Client: My target is the C-terminal domain-containing acyl-CoA dehydrogenase/oxidase protein of a Gammaproteobacteria bacterium: MEILDETIQEAIVCICSEAIGAMEKCYKLTIEYTQQREQFGQSLSKFQALQHRMVDMFMETEFTKSFLLKVLATEDASEKTKLIYGLKNQVAKAGKKVGEEAVQLHGGMGVTQEMSVGHYLKRLMVISHLFGSSDYFLDKYIDS

How does this starting nanobody sit on it? EVQLVESGGGLVQAGGSLRLSCVASGIDIRYVIMAWYRQPPGNERDWVATILGDATVYADSVKGRFTVSRDNAKNTLYLQMNSLEPEDTATYYCWDNLRNIWGQGTLVTVSS

Predicted complex (target, then binder):
């Protein structure tokens, strides 16, 4: 099919919106965790290297949200379809980055069942492959 | 509860400077994400700068001209704006990321 079905495009926008919410949870939970967790004689939240990493998670999430808002504001059908391809690719890459960073900052694992960041990473990885891979959507974006 | 109150806006000529303040109550702003946004007249709200602890990041349009800082004793966030240009005219808001709370905004007008 030359153009994605409108129903599928709406589904992609919806799961991308869910992914952005999961990314927001990832960095917010990580910030809260670093405030409570101590290593090397102080709270993790005081280490500048970790502060920069958490700001980077925020920036990835906000850029992705701005991309979604651009898609929602676009009226031209062919331009909107191109932006949906780009959005899905962006969500796949940013979601993986933010989710993996969140797990790493929770002690490298996020491995306890009490740590919800592992659940958000799992969902982000599922979303990254729904309707196609990140490479599929990147190729569609470039060719359109 | 959590409140953010901006101040320091006003009319300034191009090339001038202003310092905006955001006094926070009900939250300790040291180790949470705080940000400045601005809304030019008739336009969308644009991100300006973010701070978490000592980590800061700026929009390209304001890098080198704007500096965000924090006074922990006063629980106050600052935005120092230098070399102001007419396109910096906007209502400036501070934002608490964790609770998604905005201040009321302070208007900055830069005349040519």
């Amino acid at each position: 099919m030359e153009i994605l079905d409108e129903t599928i495009q709406e589904a992609i926008v919806c799961i991308c919106s869910e992914a952005i919410g999961a990314m927001e949870k990832c960095y917010k939970l990580t910030i809260e965790y670093t405030q409570q967790r101590e290593q090397f004689g102080q709270s993790l939240s005081k280490f500048q290297a970790l502060q920069h990493r958490m700001v980077d998670m925020f920036m990835e999430t906000e850029f992705t949200k701005s991309f979604l808002l651009k898609v929602l504001a676009t009226e031209d059908a062919s331009e909107k379809t191109k932006l949906i391809y780009g959005l899905k690719n962006q969500v796949a890459k940013a979601g993986k980055k933010v989710g993996e960073e969140a797990v790493q900052l929770h002690g490298g694992m996020g491995v306890t069942q009490e740590m919800s960041v592992g659940h958000y990473l799992k969902r982000l990885m599922v979303i990254s492959h729904l309707f196609g891979s990140s490479d599929y959507f990147l190729d569609k974006y470039i060719d359109s | 509860e959590v409140q953010l109150v901006e101040s320091g806006g006003g009319l300034v000529q191009a090339g001038g400077s202003l310092r905006l303040s955001c006094v926070a109550s009900g939250i300790d702003i040291r180790y949470v994400i705080m940000a400045w946004y601005r809304q030019p007249p008739g336009n969308e709200r644009d991100w300006v700068a973010t701070i978490l602890g000592d980590a800061t990041v700026y929009a390209d349009s304001v890098k080198g001209r704007f500096t965000v800082s924090r006074d922990n004793a006063k629980n106050t966030l600052y935005l120092q704006m230098n070399s102001l240009e007419p396109e910096d005219t906007a209502t400036y808001y501070c934002w608490d990321n964790l609770r998604n709370i905005w201040g009321q905004g302070t208007l900055v007008t830069v005349s040519s």

Consultant: Every structure and change in binding here is computed, not measured. Numbering is sequential along each chain, without an antibody scheme. The binder lies against a helical surface. Its Ile33, Thr50 and Trp95 gather around target Phe58, its Leu52 rests among target Ile31, Gln51, Met54 and Val55, and its framework Trp47 covers target Met59. Binder Asp54 and Asn97 hydrogen-bond to target Gln48 and Tyr27, respectively.

Client: Binder Val57, in CDR2, packs against target Val55 and Met59. Is valine 57 to glycine worth pursuing?

Consultant: Yes, it is predicted to bind better and becomes the parent, the design the next substitutions build on. Glycine hardly reaches either residue, but binder Tyr37 gains a hydrogen bond to target Glu62, while binder Trp47 and Ala55 reach target Phe58 and Val55, respectively. Removing the side chain probably lets the surfaces settle closer.

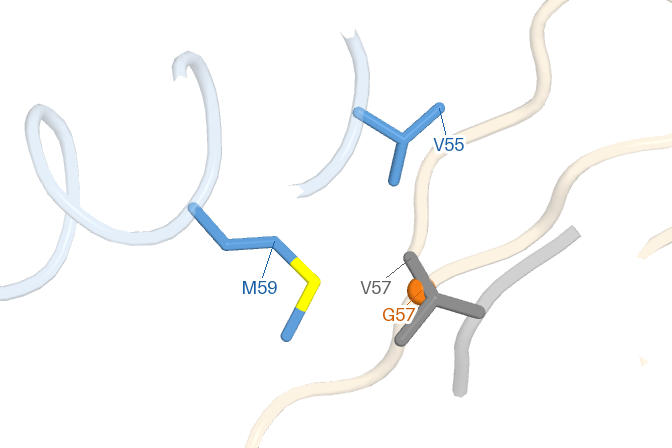
Valine 57 to glycine beside target Val55 and Met59, with the old side chain gray, the new orange and the target's residues blue. These views use one predicted model apiece and draw its polar contacts as dashes; a bond that most other predictions lack is treated as absent in the text.

Client: In CDR1, Ile33 contacts target Tyr27, Ile31 and Phe58; in CDR2, Gly53 grazes target Gln51. Should I prioritize isoleucine 33 to threonine with glycine 53 to threonine?

Consultant: No, predicted binding falls sharply, and no reliable pose emerges. Threonine may be too polar for that hydrophobic patch or too bulky at 53; the pair cannot tell us which.

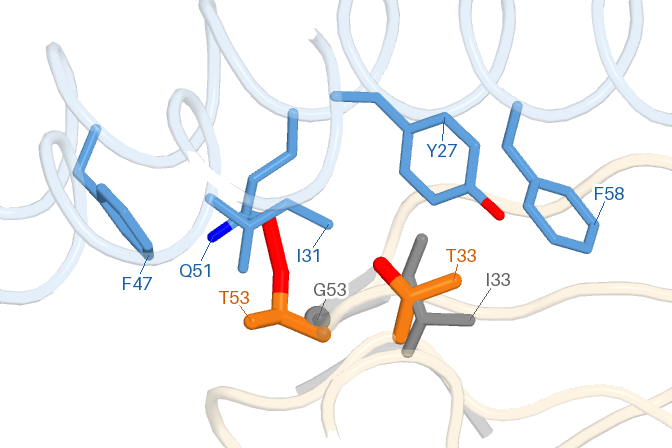
Isoleucine 33 and glycine 53 to threonine, with target Tyr27, Ile31, Gln51 and Phe58.

Client: Leu52 sits in its four-residue target patch, and CDR3's Leu98 brushes target Glu32. Is my colleague right that leucine 52 to isoleucine with leucine 98 to valine weakens binding?

Consultant: Yes, greatly, in the prediction. Ile52 keeps three partners but loses target Ile31, Val98 only skims target Gln35, and binder Asn97 loses its hydrogen bond. Branching nearer the backbone may shorten the reach at 52, though neither substitution is isolated.

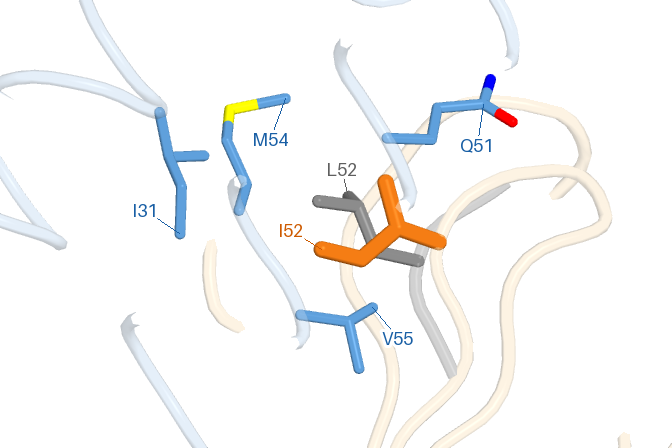
Leucine 52 to isoleucine, with target Ile31, Gln51, Met54 and Val55.

Client: CDR1's Tyr31 lies against target Ser45 and Lys46 and makes a backbone hydrogen bond to Gln35. Does the binder attach better after tyrosine 31 to arginine with glycine 53 to proline, beside target Gln51?

Consultant: No, it is predicted to attach far less well, with no dependable pose. Arginine could repel target Lys46, and proline could distort CDR2.

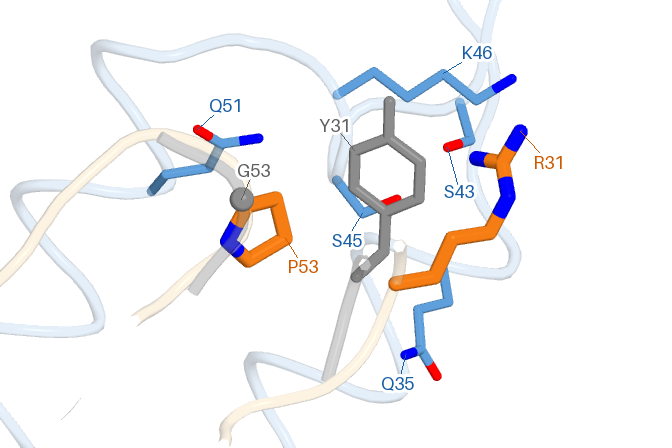
Tyrosine 31 to arginine and glycine 53 to proline, laid onto the parent's pose near target Gln35, Ser45, Lys46 and Gln51.

Client: Tell me plainly whether leucine 52 to proline, against target Ile31, Gln51, Met54 and Val55, helps or harms.

Consultant: It harms predicted binding badly, leaving the pose uncertain. Proline probably cannot fill leucine's space, and it also constrains the backbone.

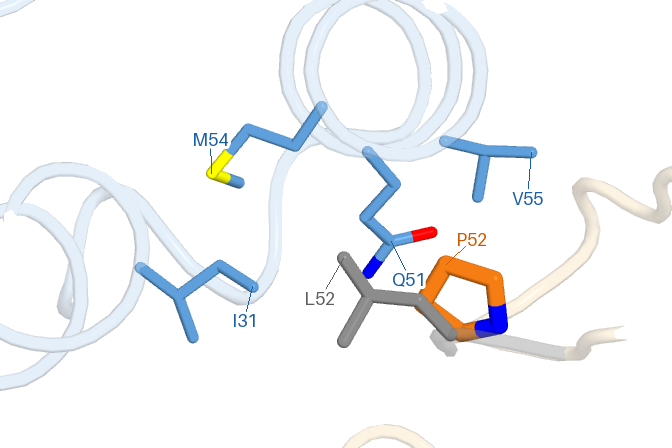
Leucine 52 to proline, laid onto the parent's pose near target Ile31, Gln51, Met54 and Val55.

Client: In CDR3, Asn97 packs against and hydrogen-bonds to target Tyr27, while Leu98 brushes target Glu32. Verdict on asparagine 97 to methionine with leucine 98 to serine?

Consultant: Predicted to be beneficial, so this is the new parent. Met97 spreads over target Tyr27, Lys28 and Ile31, Ser98 grazes Lys28, and binder Ile33 leaves Tyr27. Broader nonpolar contact plausibly outweighs the lost hydrogen bond, though serine may contribute.

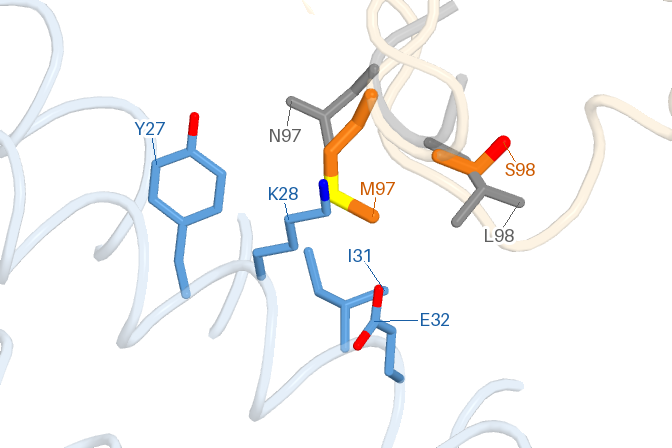
Asparagine 97 to methionine and leucine 98 to serine, with target Tyr27, Lys28, Ile31 and Glu32.

Client: CDR2's Asp54 contacts target Gln48 and hydrogen-bonds to it and, through backbone, to Gln51. Met97 has those three partners. Is aspartate 54 to glycine with methionine 97 to threonine worth pursuing?

Consultant: No, it is expected to bind worse. Gly54 keeps only the backbone bond, and Thr97 trades methionine's partners for target Phe58. Either shortened side chain could be responsible.

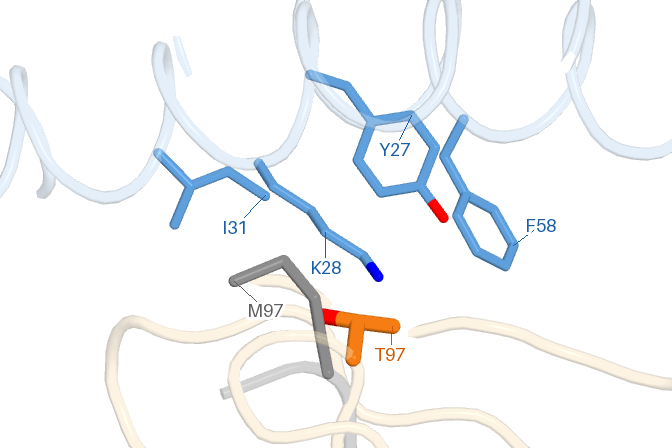
Methionine 97 to threonine, with target Tyr27, Lys28, Ile31 and Phe58.

Client: Tyr31 still meets target Gln35, Ser45 and Lys46, and Gly57 scarcely reaches target Val55 and Met59. Should I prioritize tyrosine 31 to isoleucine with glycine 57 to methionine?

Consultant: No, computed binding drops steeply and no trustworthy pose appears. Losing the flat ring, crowding position 57, or both could explain it.

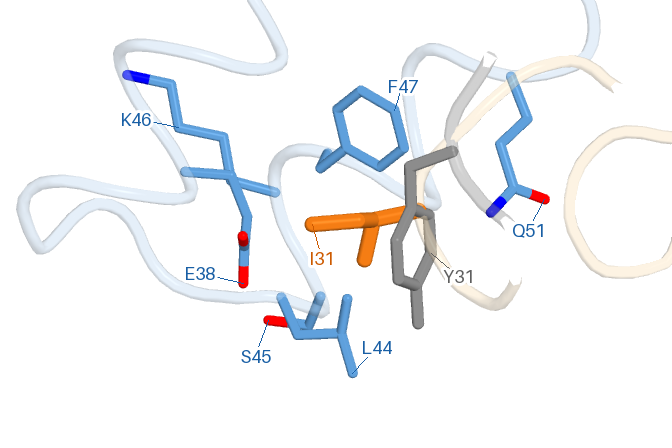
Tyrosine 31 to isoleucine, with target Leu44, Ser45, Lys46 and Phe47.

Client: My colleague thinks glycine 57 to valine alone, beside target Val55 and Met59, binds more poorly than the parent. True?

Consultant: The prediction agrees: far more poorly, without a convincing pose. The starting design accommodated valine, so the parent's new CDR3 may favor a closer fit that leaves no room for it.

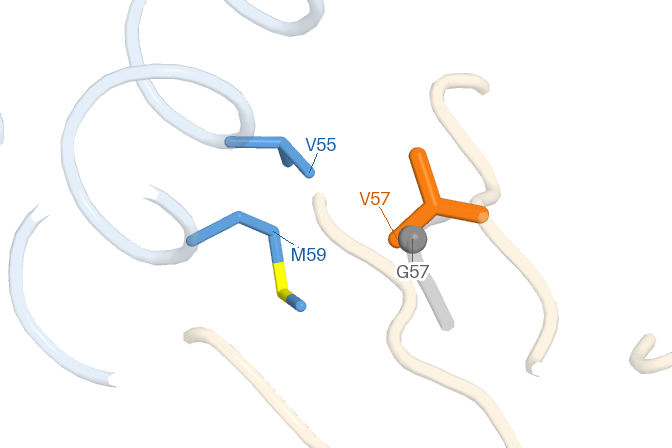
Glycine 57 to valine, with target Val55 and Met59.

Client: Tyr31 and Leu52 still hold their original target partners. Does the binder attach better with tyrosine 31 to leucine and leucine 52 to threonine?

Consultant: No, modelled attachment is much weaker, and its position is unclear. Both side chains shrink, probably giving up packing, but their effects cannot be separated.

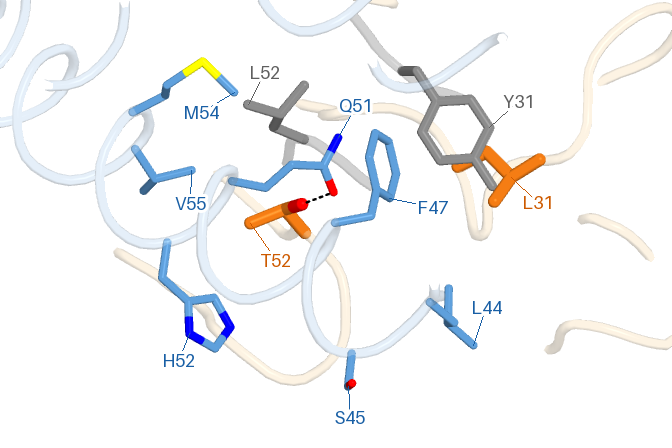
Tyrosine 31 to leucine and leucine 52 to threonine, with target Ser45, Gln51, Met54 and Val55.

Client: CDR1's Val32 only skims target Gln35, as CDR2's Tyr58 does target Met59. Plainly, does valine 32 to asparagine with tyrosine 58 to asparagine help or harm?

Consultant: It helps predicted binding and becomes the parent. Both asparagines stay marginal, and binder Asp54 loses its hydrogen bond to target Gln48, so the contacts do not explain the gain.

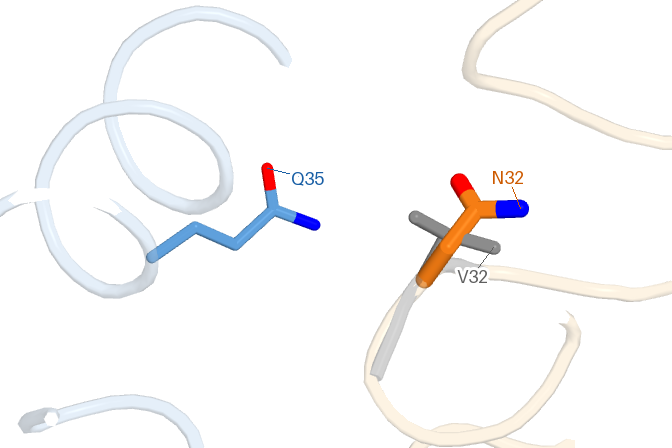
Valine 32 to asparagine, with target Gln35.

Client: Met97 covers target Tyr27, Lys28 and Ile31, while CDR3's Asn100 has no lasting contact. Verdict on methionine 97 to asparagine with asparagine 100 to arginine?

Consultant: Detrimental, by prediction. Asn97 hardly reaches those three residues, and Arg100 brings positive charge near target Lys28. Lost packing and repulsion may both count.

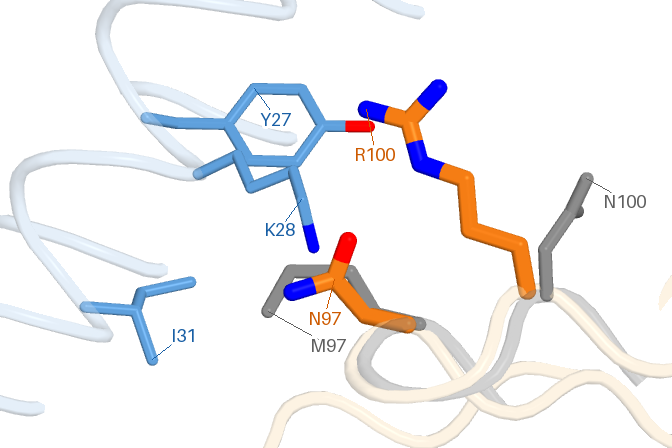
Methionine 97 to asparagine and asparagine 100 to arginine, with target Tyr27, Lys28 and Ile31.

Client: Asp54 rests on target Gln48 and keeps its backbone bond to Gln51; CDR3's Trp95 leans on target Phe58. Is aspartate 54 to glutamine with tryptophan 95 to phenylalanine worth pursuing?

Consultant: No, it is predicted to bind worse. Gln54 keeps those contacts and restores the hydrogen bond to Gln48, but Phe95 makes no consistent contact. I suspect the smaller ring falls short of Phe58.

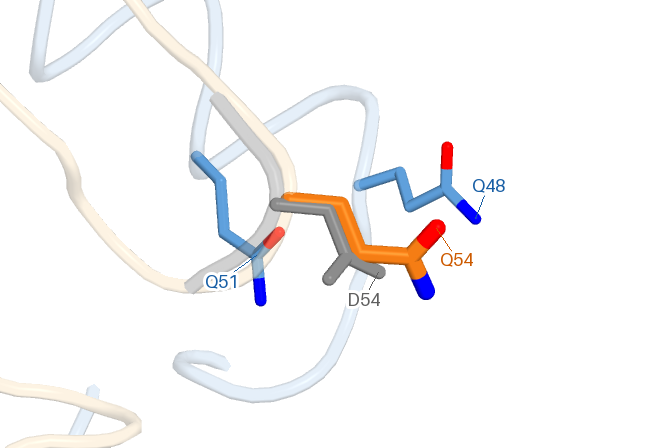
Aspartate 54 to glutamine, with target Gln48 and Gln51.

Client: Tyr31 lies along target Ser45 and Lys46, and Met97 across target Tyr27, Lys28 and Ile31. Should I prioritize tyrosine 31 to aspartate with methionine 97 to leucine?

Consultant: No, expected binding falls. Asp31 keeps the backbone bond to target Gln35 and forms a salt bridge with Lys46, and binder Asp54 regains its bond to target Gln48. However, the ring's packing goes, and Leu97 reaches only Tyr27. The polar gains apparently cannot replace that surface.

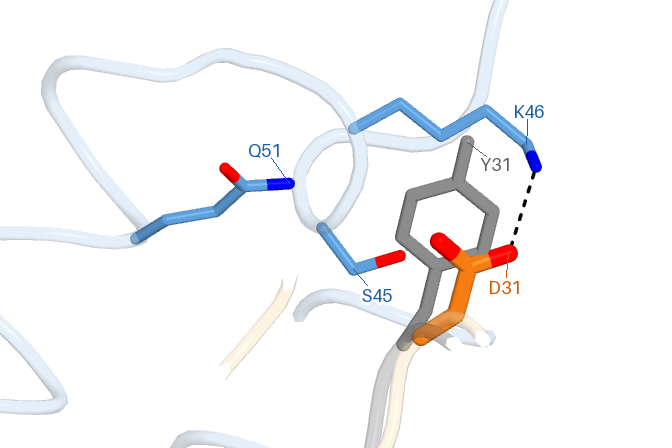
Tyrosine 31 to aspartate, with target Ser45, Lys46 and Gln51.

Client: CDR2's Thr50 contacts target Phe58, and Gly53 grazes target Gln51. Does threonine 50 to leucine with glycine 53 to asparagine weaken binding, as my colleague believes?

Consultant: Yes, severely, in the model. Leu50 adds target Val55, Asn53 meets Gln51 and bonds to the Ser45 backbone, and binder Glu44 and Asp46 reach target Leu69 and Ser66. Yet binder Tyr31 loses target Gln35 and Ser45, and binder Ile33 loses Phe58. The added bulk seems to shift the binder, pulling CDR1 away.

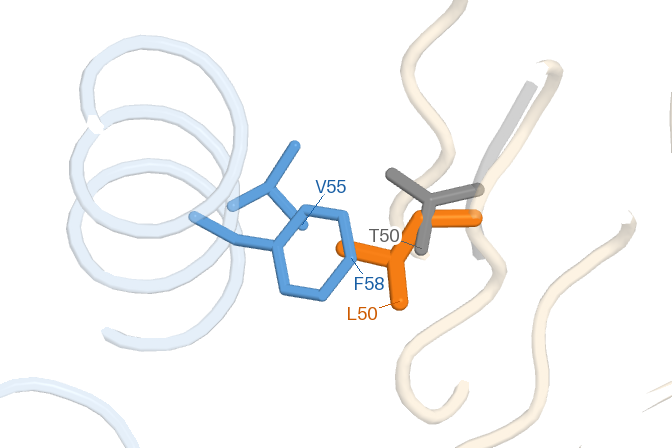
Threonine 50 to leucine, with target Val55 and Phe58.

Client: Asn58 brushes target Met59, and Ser98 now brushes target Gln35. Does the binder attach better after asparagine 58 to tyrosine with serine 98 to glutamine?

Consultant: No, predicted attachment is about as before, and the parent stays. Tyr58 still only grazes Met59, and Gln98 skims target Lys28 and Gln35. Both positions look peripheral, hinting that Asn32 mattered in the earlier gain, without isolating it.

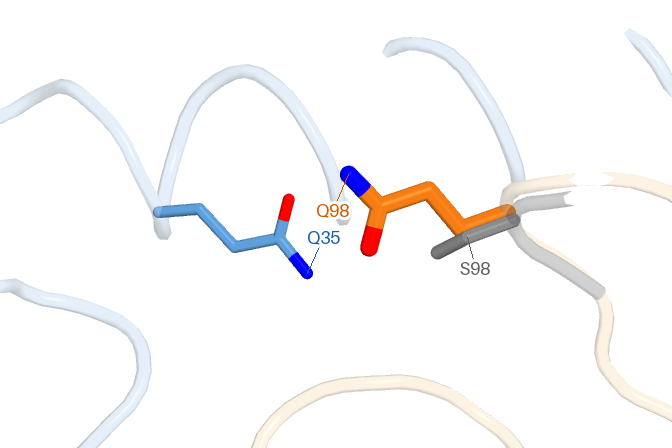
Serine 98 to glutamine, with target Gln35.

Client: Leu52 remains among target Ile31, Gln51, Met54 and Val55. Tell me plainly whether leucine 52 to serine helps or harms.

Consultant: It greatly harms predicted binding. Serine scarcely reaches Gln51 and Val55 and loses the others, probably leaving a largely hydrophobic patch unfilled.

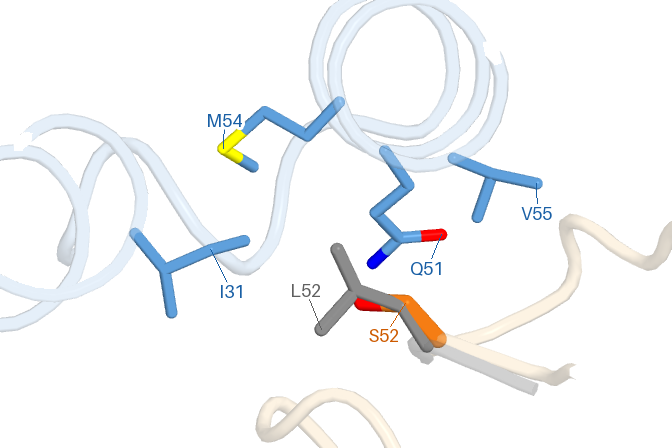
Leucine 52 to serine, with target Ile31, Gln51, Met54 and Val55.

Client: Which design is best overall?

Consultant: The current parent, carrying Asn32, Gly57, Asn58, Met97 and Ser98, has a confidently modelled interface and far better predicted binding than the start: EVQLVESGGGLVQAGGSLRLSCVASGIDIRYNIMAWYRQPPGNERDWVATILGDATGNADSVKGRFTVSRDNAKNTLYLQMNSLEPEDTATYYCWDMSRNIWGQGTLVTVSS

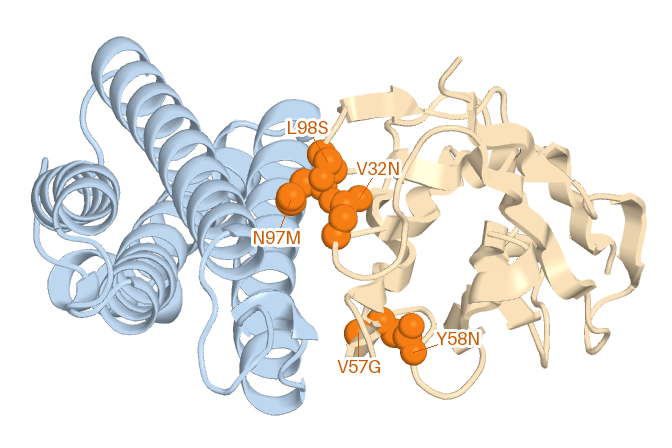
The final complex, target pale blue and binder pale orange, with side chains that differ from the start as orange spheres.

Client: What does this target want from a binder?

Consultant: The predictions favor close, mostly nonpolar packing. Binder Leu52 fills the patch at target Ile31, Gln51, Met54 and Val55, while binder Ile33, Trp47, Thr50 and Trp95 surround target Phe58. Glycine at 57 appears to allow a close approach, with binder Tyr37 bonding to target Glu62. Long, flexible methionine at 97 spans target Tyr27, Lys28 and Ile31, and the tyrosine ring at 31 covers target Ser45 and Lys46.

They disfavor shrinking Leu52 and adding bulk at 57. From paired substitutions only, they also argue against replacing Tyr31, Trp95 or Met97, enlarging Gly53, placing positive charge near target Lys28 or Lys46, and trading packing for extra polar bonds.